The target is a ribosome hibernation promoting factor from Phycisphaerales, or possibly one domain of it. Proteins of this family help bacteria hold their ribosomes in a resting state.

Target sequence: MDITITGRHLEITPAIREYAEKRVGKLSRYYNRLQGITVVADKSDPRHYEVEIKITADRTEPFISKVQAEDLYAGIDQVVDKLERQLTDHKEIVRNHKGKAPMSGG

The starting design is an 83-residue helical minibinder: MSEELIEMILAFIEELMDVLDETDDKEIKRIIYSLMRSLDEIDQKVVAMIRNKEEDEEIERRLKEEIKRYKKEFEEVRKKIKR

Computed backbone of the complex, before any changes:
Amino acid sequence: MDITITGRHLEITPAIREYAEKRVGKLSRYYNRLQGITVVADKSDPRHYEVEIKITADRTEPFISKVQAEDLYAGIDQVVDKLERQLTDHKEIVRNHKGKAPMSGG
Amino acid sequence: MSEELIEMILAFIEELMDVLDETDDKEIKRIIYSLMRSLDEIDQKVVAMIRNKEEDEEIERRLKEEIKRYKKEFEEVRKKIKR
Repeated sequence: MDITITGRHLEITPAIREYAEKRVGKLSRYYNRLQGITVVADKSDPRHYEVEIKITADRTEPFISKVQAEDLYAGIDQVVDKLERQLTDHKEIVRNHKGKAPMSGG
Repeated sequence: MSEELIEMILAFIEELMDVLDETDDKEIKRIIYSLMRSLDEIDQKVVAMIRNKEEDEEIERRLKEEIKRYKKEFEEVRKKIKR
């Protein structure tokens, strides 16, 4: 699973990189078919950050969420929370299909 | 010296993350995000100094003192969370 972190109109510092990697790295626990996670932090508008996270997975459409936030770190958390819910909802849909033994999220 | 500052910031960020995972108090979370924003500003200054080859021990010492001041604020917040 590959994690890519890209900054647009802002530099990805060591603190930002470590924070984002730790937060998105947990998403693999929710869905075992993840191929890659792309995080784009954008500061084109000086009043806020735009954070987009795209998760690519086998045999499904990508999971994508985006937020605007005044704090970059809060923005990362908000997008991760949205994606956790999307992954959990998707897993519950698959589980409801026929009582498969699930890999329950934490 | 500049790498030391980055390591201090990274370790501090991890401590702040632990608090975010352990509390549901919205005011405490706002304070933690504010501390992270302050650390990010310092982190950006440190990275800029490295890239521009503006090595200045006086500036690095002042930034280190700022990090320590934020850590004091964090420890007071942590006392409110500890039960």

The site spans two target helices and their neighboring loops. One helix presents P14, A15, Y19 and the basic K22 and R23, while the other presents Y73, A74 and the acidic D77. The binder meets this surface with its own first and second helices.

All structures and binding outcomes here are computed, and none has been measured. Each mutant is built on the best design so far, the incumbent, and compared with it.

## D43E

The binder with D43E should bind far more avidly than the starting design, according to the prediction. In the binder's second helix, aspartate and glutamate both hydrogen-bond to target T13 and the backbone of A15. The extra methylene may let the carboxylate reach them with less strain, but the unchanged contacts do not explain so large a gain. D43E is carried forward.

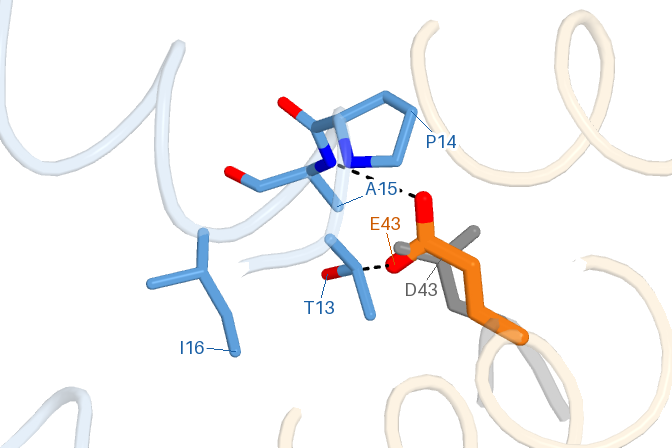
D43E beside target T13, P14, A15 and I16, with the old side chain gray, the new one orange and target residues blue. In every panel, a dashed line is a polar contact in that particular model; the description keeps to bonds found in a majority of the models.

## R51Q

The predicted effect of R51Q on binding is unfavorable. Arginine, further along the second helix, forms a salt bridge with target loop residue E11, which the shorter, neutral glutamine only grazes. A few new contacts elsewhere apparently fail to compensate, and R51 stays.

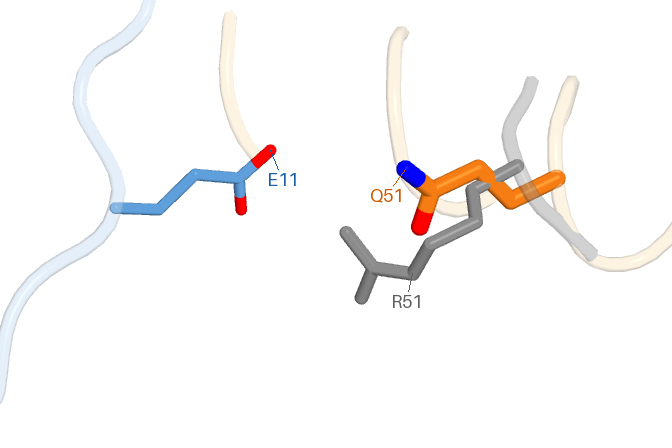
R51Q beside target E11.

## Y33D

Once Y33D is in the sequence, affinity is expected to be much lower. The tyrosine, in the second helix, lies against target Y73, A74 and D77 and hydrogen-bonds to D77. The mutant cannot be placed reliably on the target, so its contacts are unknown. Removing a broad ring and bringing negative charge near D77 are both plausible causes. Y33 stays.

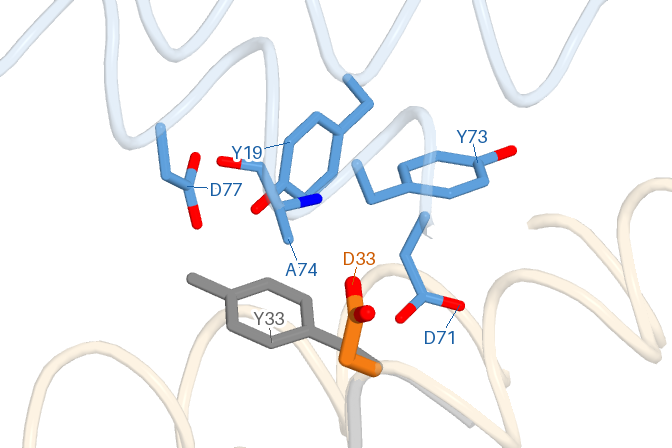
Y33D laid onto the incumbent's pose, with target Y19, D71, Y73, A74 and D77.

## D21E

Modelled binding under D21E is impaired. In the first helix, aspartate pairs with target R23 and K26, whereas glutamate keeps only R23. Binder M17 also loses touch with R23. The charge is the same, so the longer side chain probably fits this basic patch less well. D21 stays.

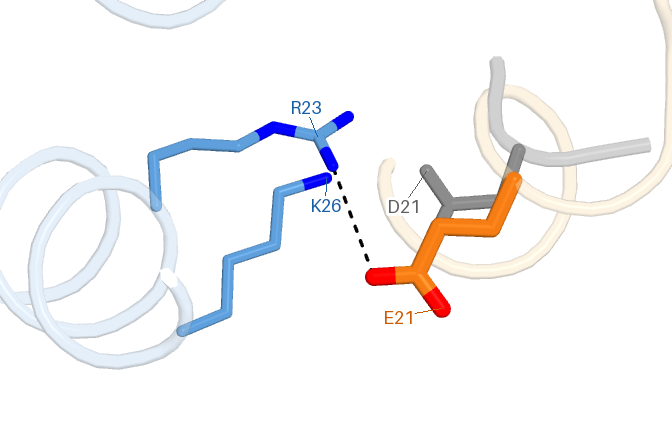
D21E beside target R23 and K26.

## E14R+R37Q

The binder with E14R+R37Q is predicted to bind more avidly than the incumbent. In the first helix, E14 pairs with target K22 but sits near the like-charged E18. Arginine reverses this, pairing with E18 while lying near K22. In the second helix, R37 gives up a salt bridge to target D71, and its glutamine replacement rests against target strand residue Y49 and hydrogen-bonds to it. Either exchange could supply the gain, and both are carried forward.

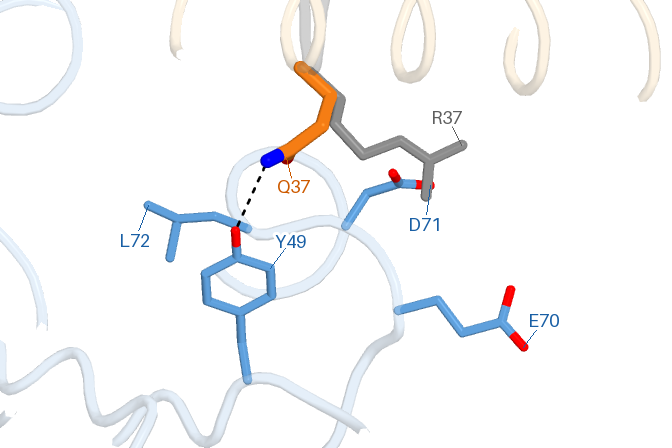
R37Q with target Y49, E70, D71 and L72.

## D40F

The computed effect of D40F on binding is favorable. In the incumbent, this second-helix aspartate only brushes target T13, I16 and Y73. Phenylalanine settles against target L10, I16, Y49 and L72, a largely nonpolar group that should welcome a ring more than a carboxylate. Binder I13 and L20 also gain contacts, although binder E43 loses its hydrogen bond to the target's A15 backbone. D40F is carried forward.

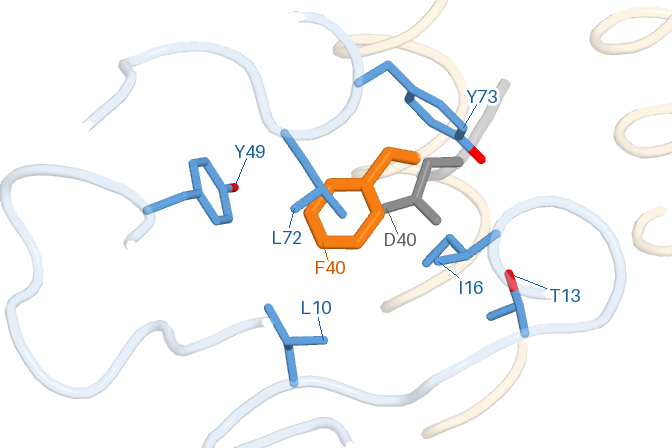
D40F among target L10, T13, I16, Y49, L72 and Y73.

## R51Q on the F40 background

Once R51Q is in this newer sequence, predicted affinity is essentially unchanged. The salt bridge to target E11 disappears again, but this time glutamine hydrogen-bonds to E11. Keeping a polar link may be why the substitution costs less than before. The incumbent retains R51.

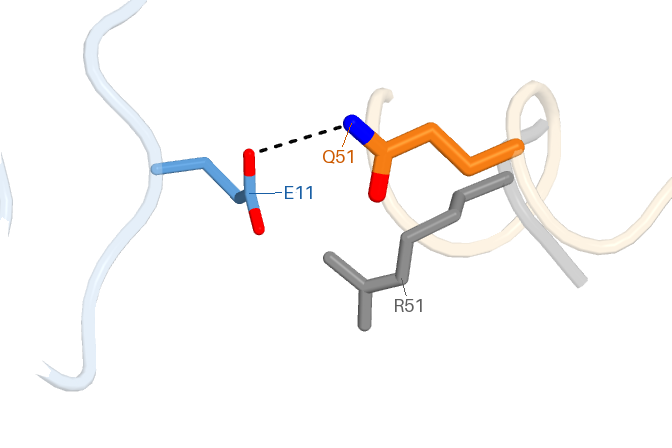
R51Q next to target E11.

## I13V

Binding under I13V is predicted to be preserved. Both residues reach from the first helix to target A15 and Y73, so isoleucine's extra carbon seems dispensable. With no clear gain, I13 stays.

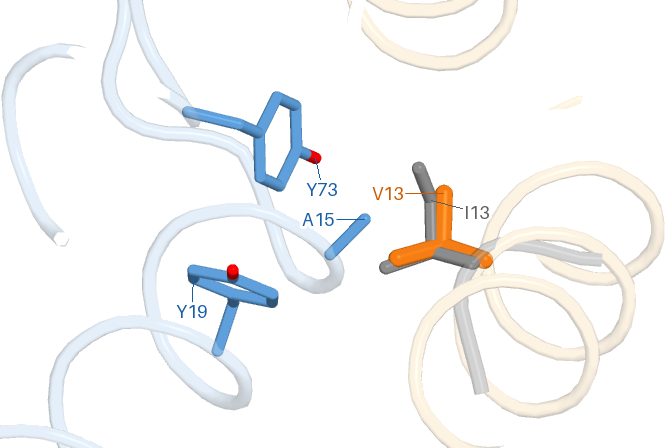
I13V with target A15, Y19 and Y73.

## M36L

The binder with M36L is expected to bind far less avidly than the incumbent. Leucine touches target Y19 and Y73 from the second helix, just as methionine does. However, binder I13 loses contact with Y73, and binder L20 with Y19. Methionine's flexible, unbranched chain may fit against these rings in a way that branched leucine cannot without disturbing its neighbors. M36 stays.

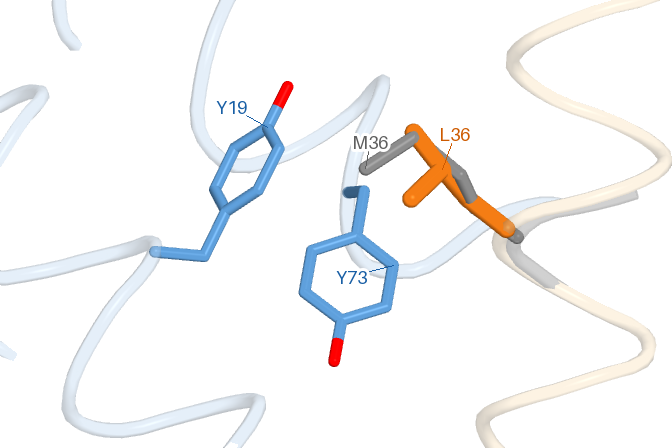
M36L with target Y19 and Y73.

## L10I+R51Q

The predicted effect of L10I+R51Q on binding is about neutral. In the binder's first helix, isoleucine keeps leucine's contacts with target P14 and A15 but misses E18. Q51 again replaces the salt bridge to target E11 with a hydrogen bond. R51Q alone is neutral on this background, so L10I appears tolerated too. Neither is kept.

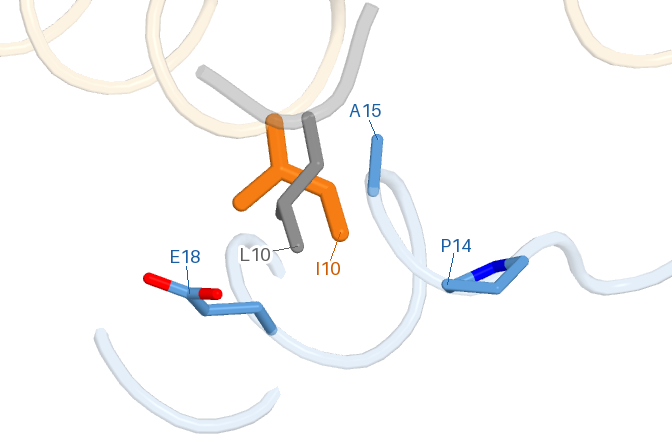
L10I with target P14, A15 and E18.

## M36L+A48S

Once M36L+A48S is in the sequence, computed affinity is much lower. Position 48, in the second helix, has no lasting target contact as alanine or serine. L36 still meets target Y19 and Y73, and binder I13 and L20 lose the same contacts as before. M36L alone is enough for a large drop, making it the likely cause. The incumbent stands.

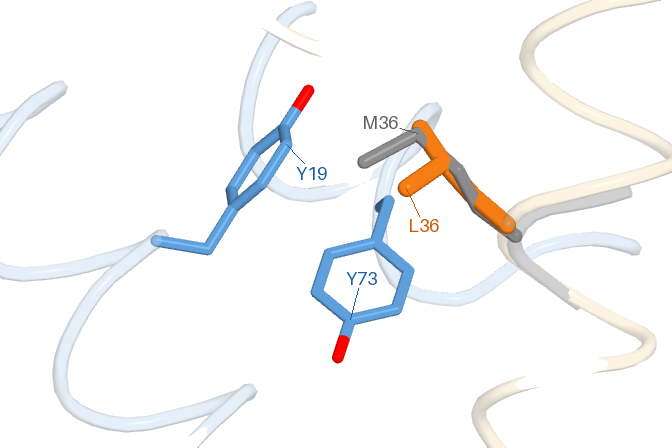
M36L beside target Y19 and Y73.

## E43M

Predicted binding under E43M is severely impaired. Methionine lies against target T13 and P14 but gives up glutamate's hydrogen bond to T13. Binder I6, I13 and F40 each lose some contact as well. Both aspartate and glutamate make that bond, which suggests this spot needs a good acceptor more than a side chain of similar length. E43 stays.

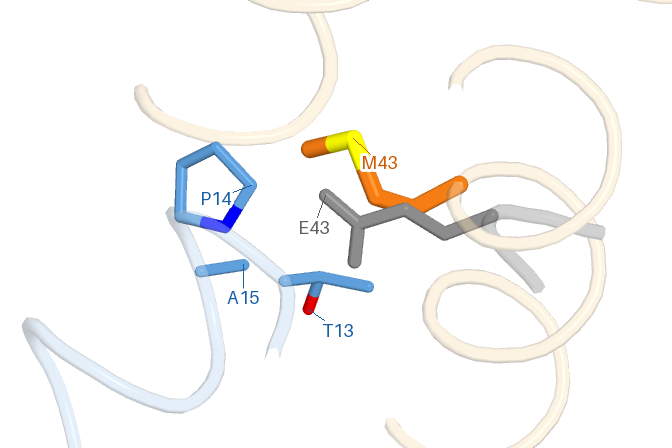
E43M with target T13, P14 and A15.

## L20M+Y33L

The binder with L20M+Y33L should bind less avidly than the incumbent, by the model's estimate. At first-helix position 20, methionine touches target Y19 as leucine does. L33 keeps target Y73 but loses A74 and D77, including the hydrogen bond. That loss is a plausible cause, in line with Y33D, but neither substitution is tested alone and other contacts shift too. Neither is kept.

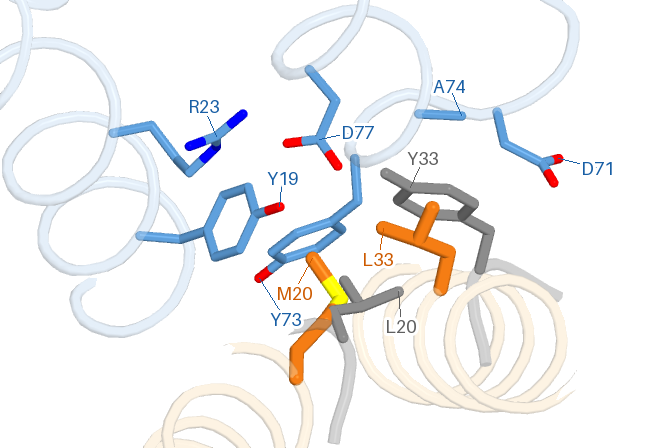
L20M+Y33L with target Y19, R23, D71, Y73, A74 and D77.

## M36L+R83Q

The modelled effect of M36L+R83Q on binding is strongly unfavorable. The binder's terminal residue makes no persistent target contact as arginine or glutamine. L36 retains target Y19 and Y73, while binder Q44 loses contact with target E11. These contacts explain little, but the result matches M36L alone. The incumbent stands.

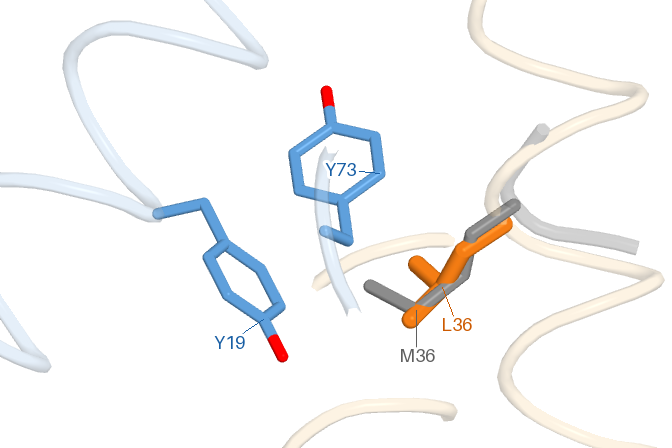
M36L shown against target Y19 and Y73.

## I42V

Once I42V is in the sequence, affinity is expected to stay about the same. Neither residue at this second-helix position steadily engages the target. Binder L10 loses contact with target P14, at no evident cost. I42 stays.

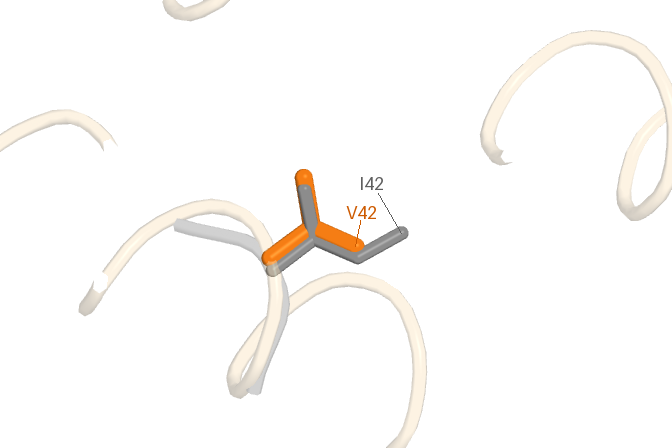
I42V, with no target residue close enough to be drawn.

## I6V

Computed binding under I6V is preserved. Near the start of the first helix, valine meets target P14 just as isoleucine does, so a smaller nonpolar side chain seems sufficient. I6 stays.

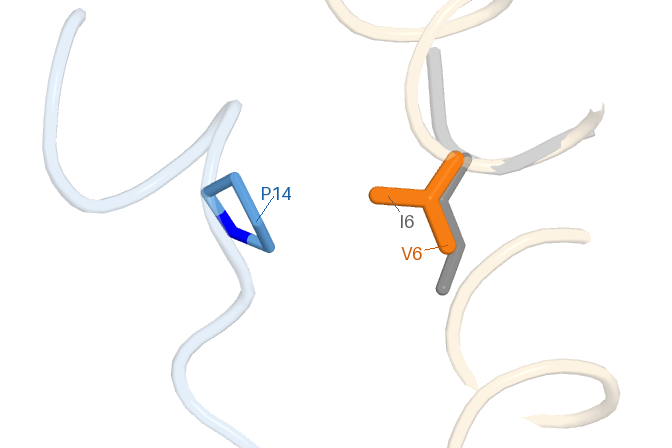
I6V beside target P14.

## What this target wants

The best design carries E14R+R37Q+D40F+D43E. Its interface is modelled with confidence, and it is predicted to bind far better than the starting design.

Final sequence: MSEELIEMILAFIRELMDVLDETDDKEIKRIIYSLMQSLFEIEQKVVAMIRNKEEDEEIERRLKEEIKRYKKEFEEVRKKIKR

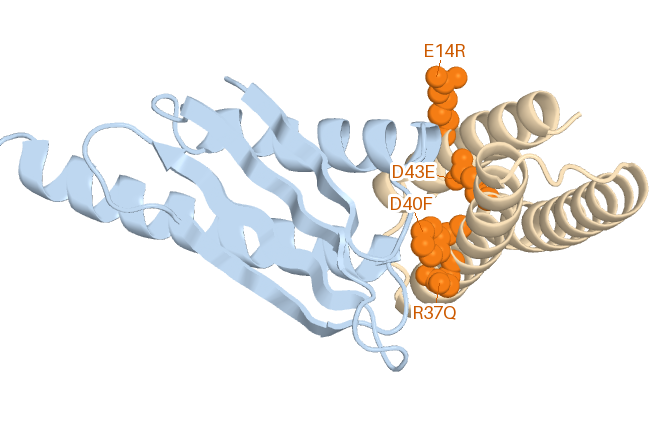
The final complex, with the target pale blue, the binder pale orange and side chains that differ from the start as orange spheres.

The predictions favor an interface anchored by the binder's second helix. They favor tyrosine at 33 to cover target Y73 and A74 and hydrogen-bond to D77, and flexible methionine at 36 against target Y19 and Y73. Position 40 does better with phenylalanine than aspartate among target L10, I16, Y49 and L72. At 43, glutamate is the preferred partner for target T13.

Around this core, the predictions favor aspartate at 21 near target R23. Binder R14 and Q37, facing target E18 and Y49, are supported only as a pair. Position 51 appears to need a polar link to target E11, which arginine supplies on both backgrounds tested. Binder positions 6, 10, 13 and 42 tolerate the conservative nonpolar swaps tried, without gaining from them.

The substitutions most strongly disfavored are Y33D, M36L and E43M. Even mild-looking changes deserve care, since going from aspartate to glutamate greatly improves predicted binding at 43 and weakens it at 21.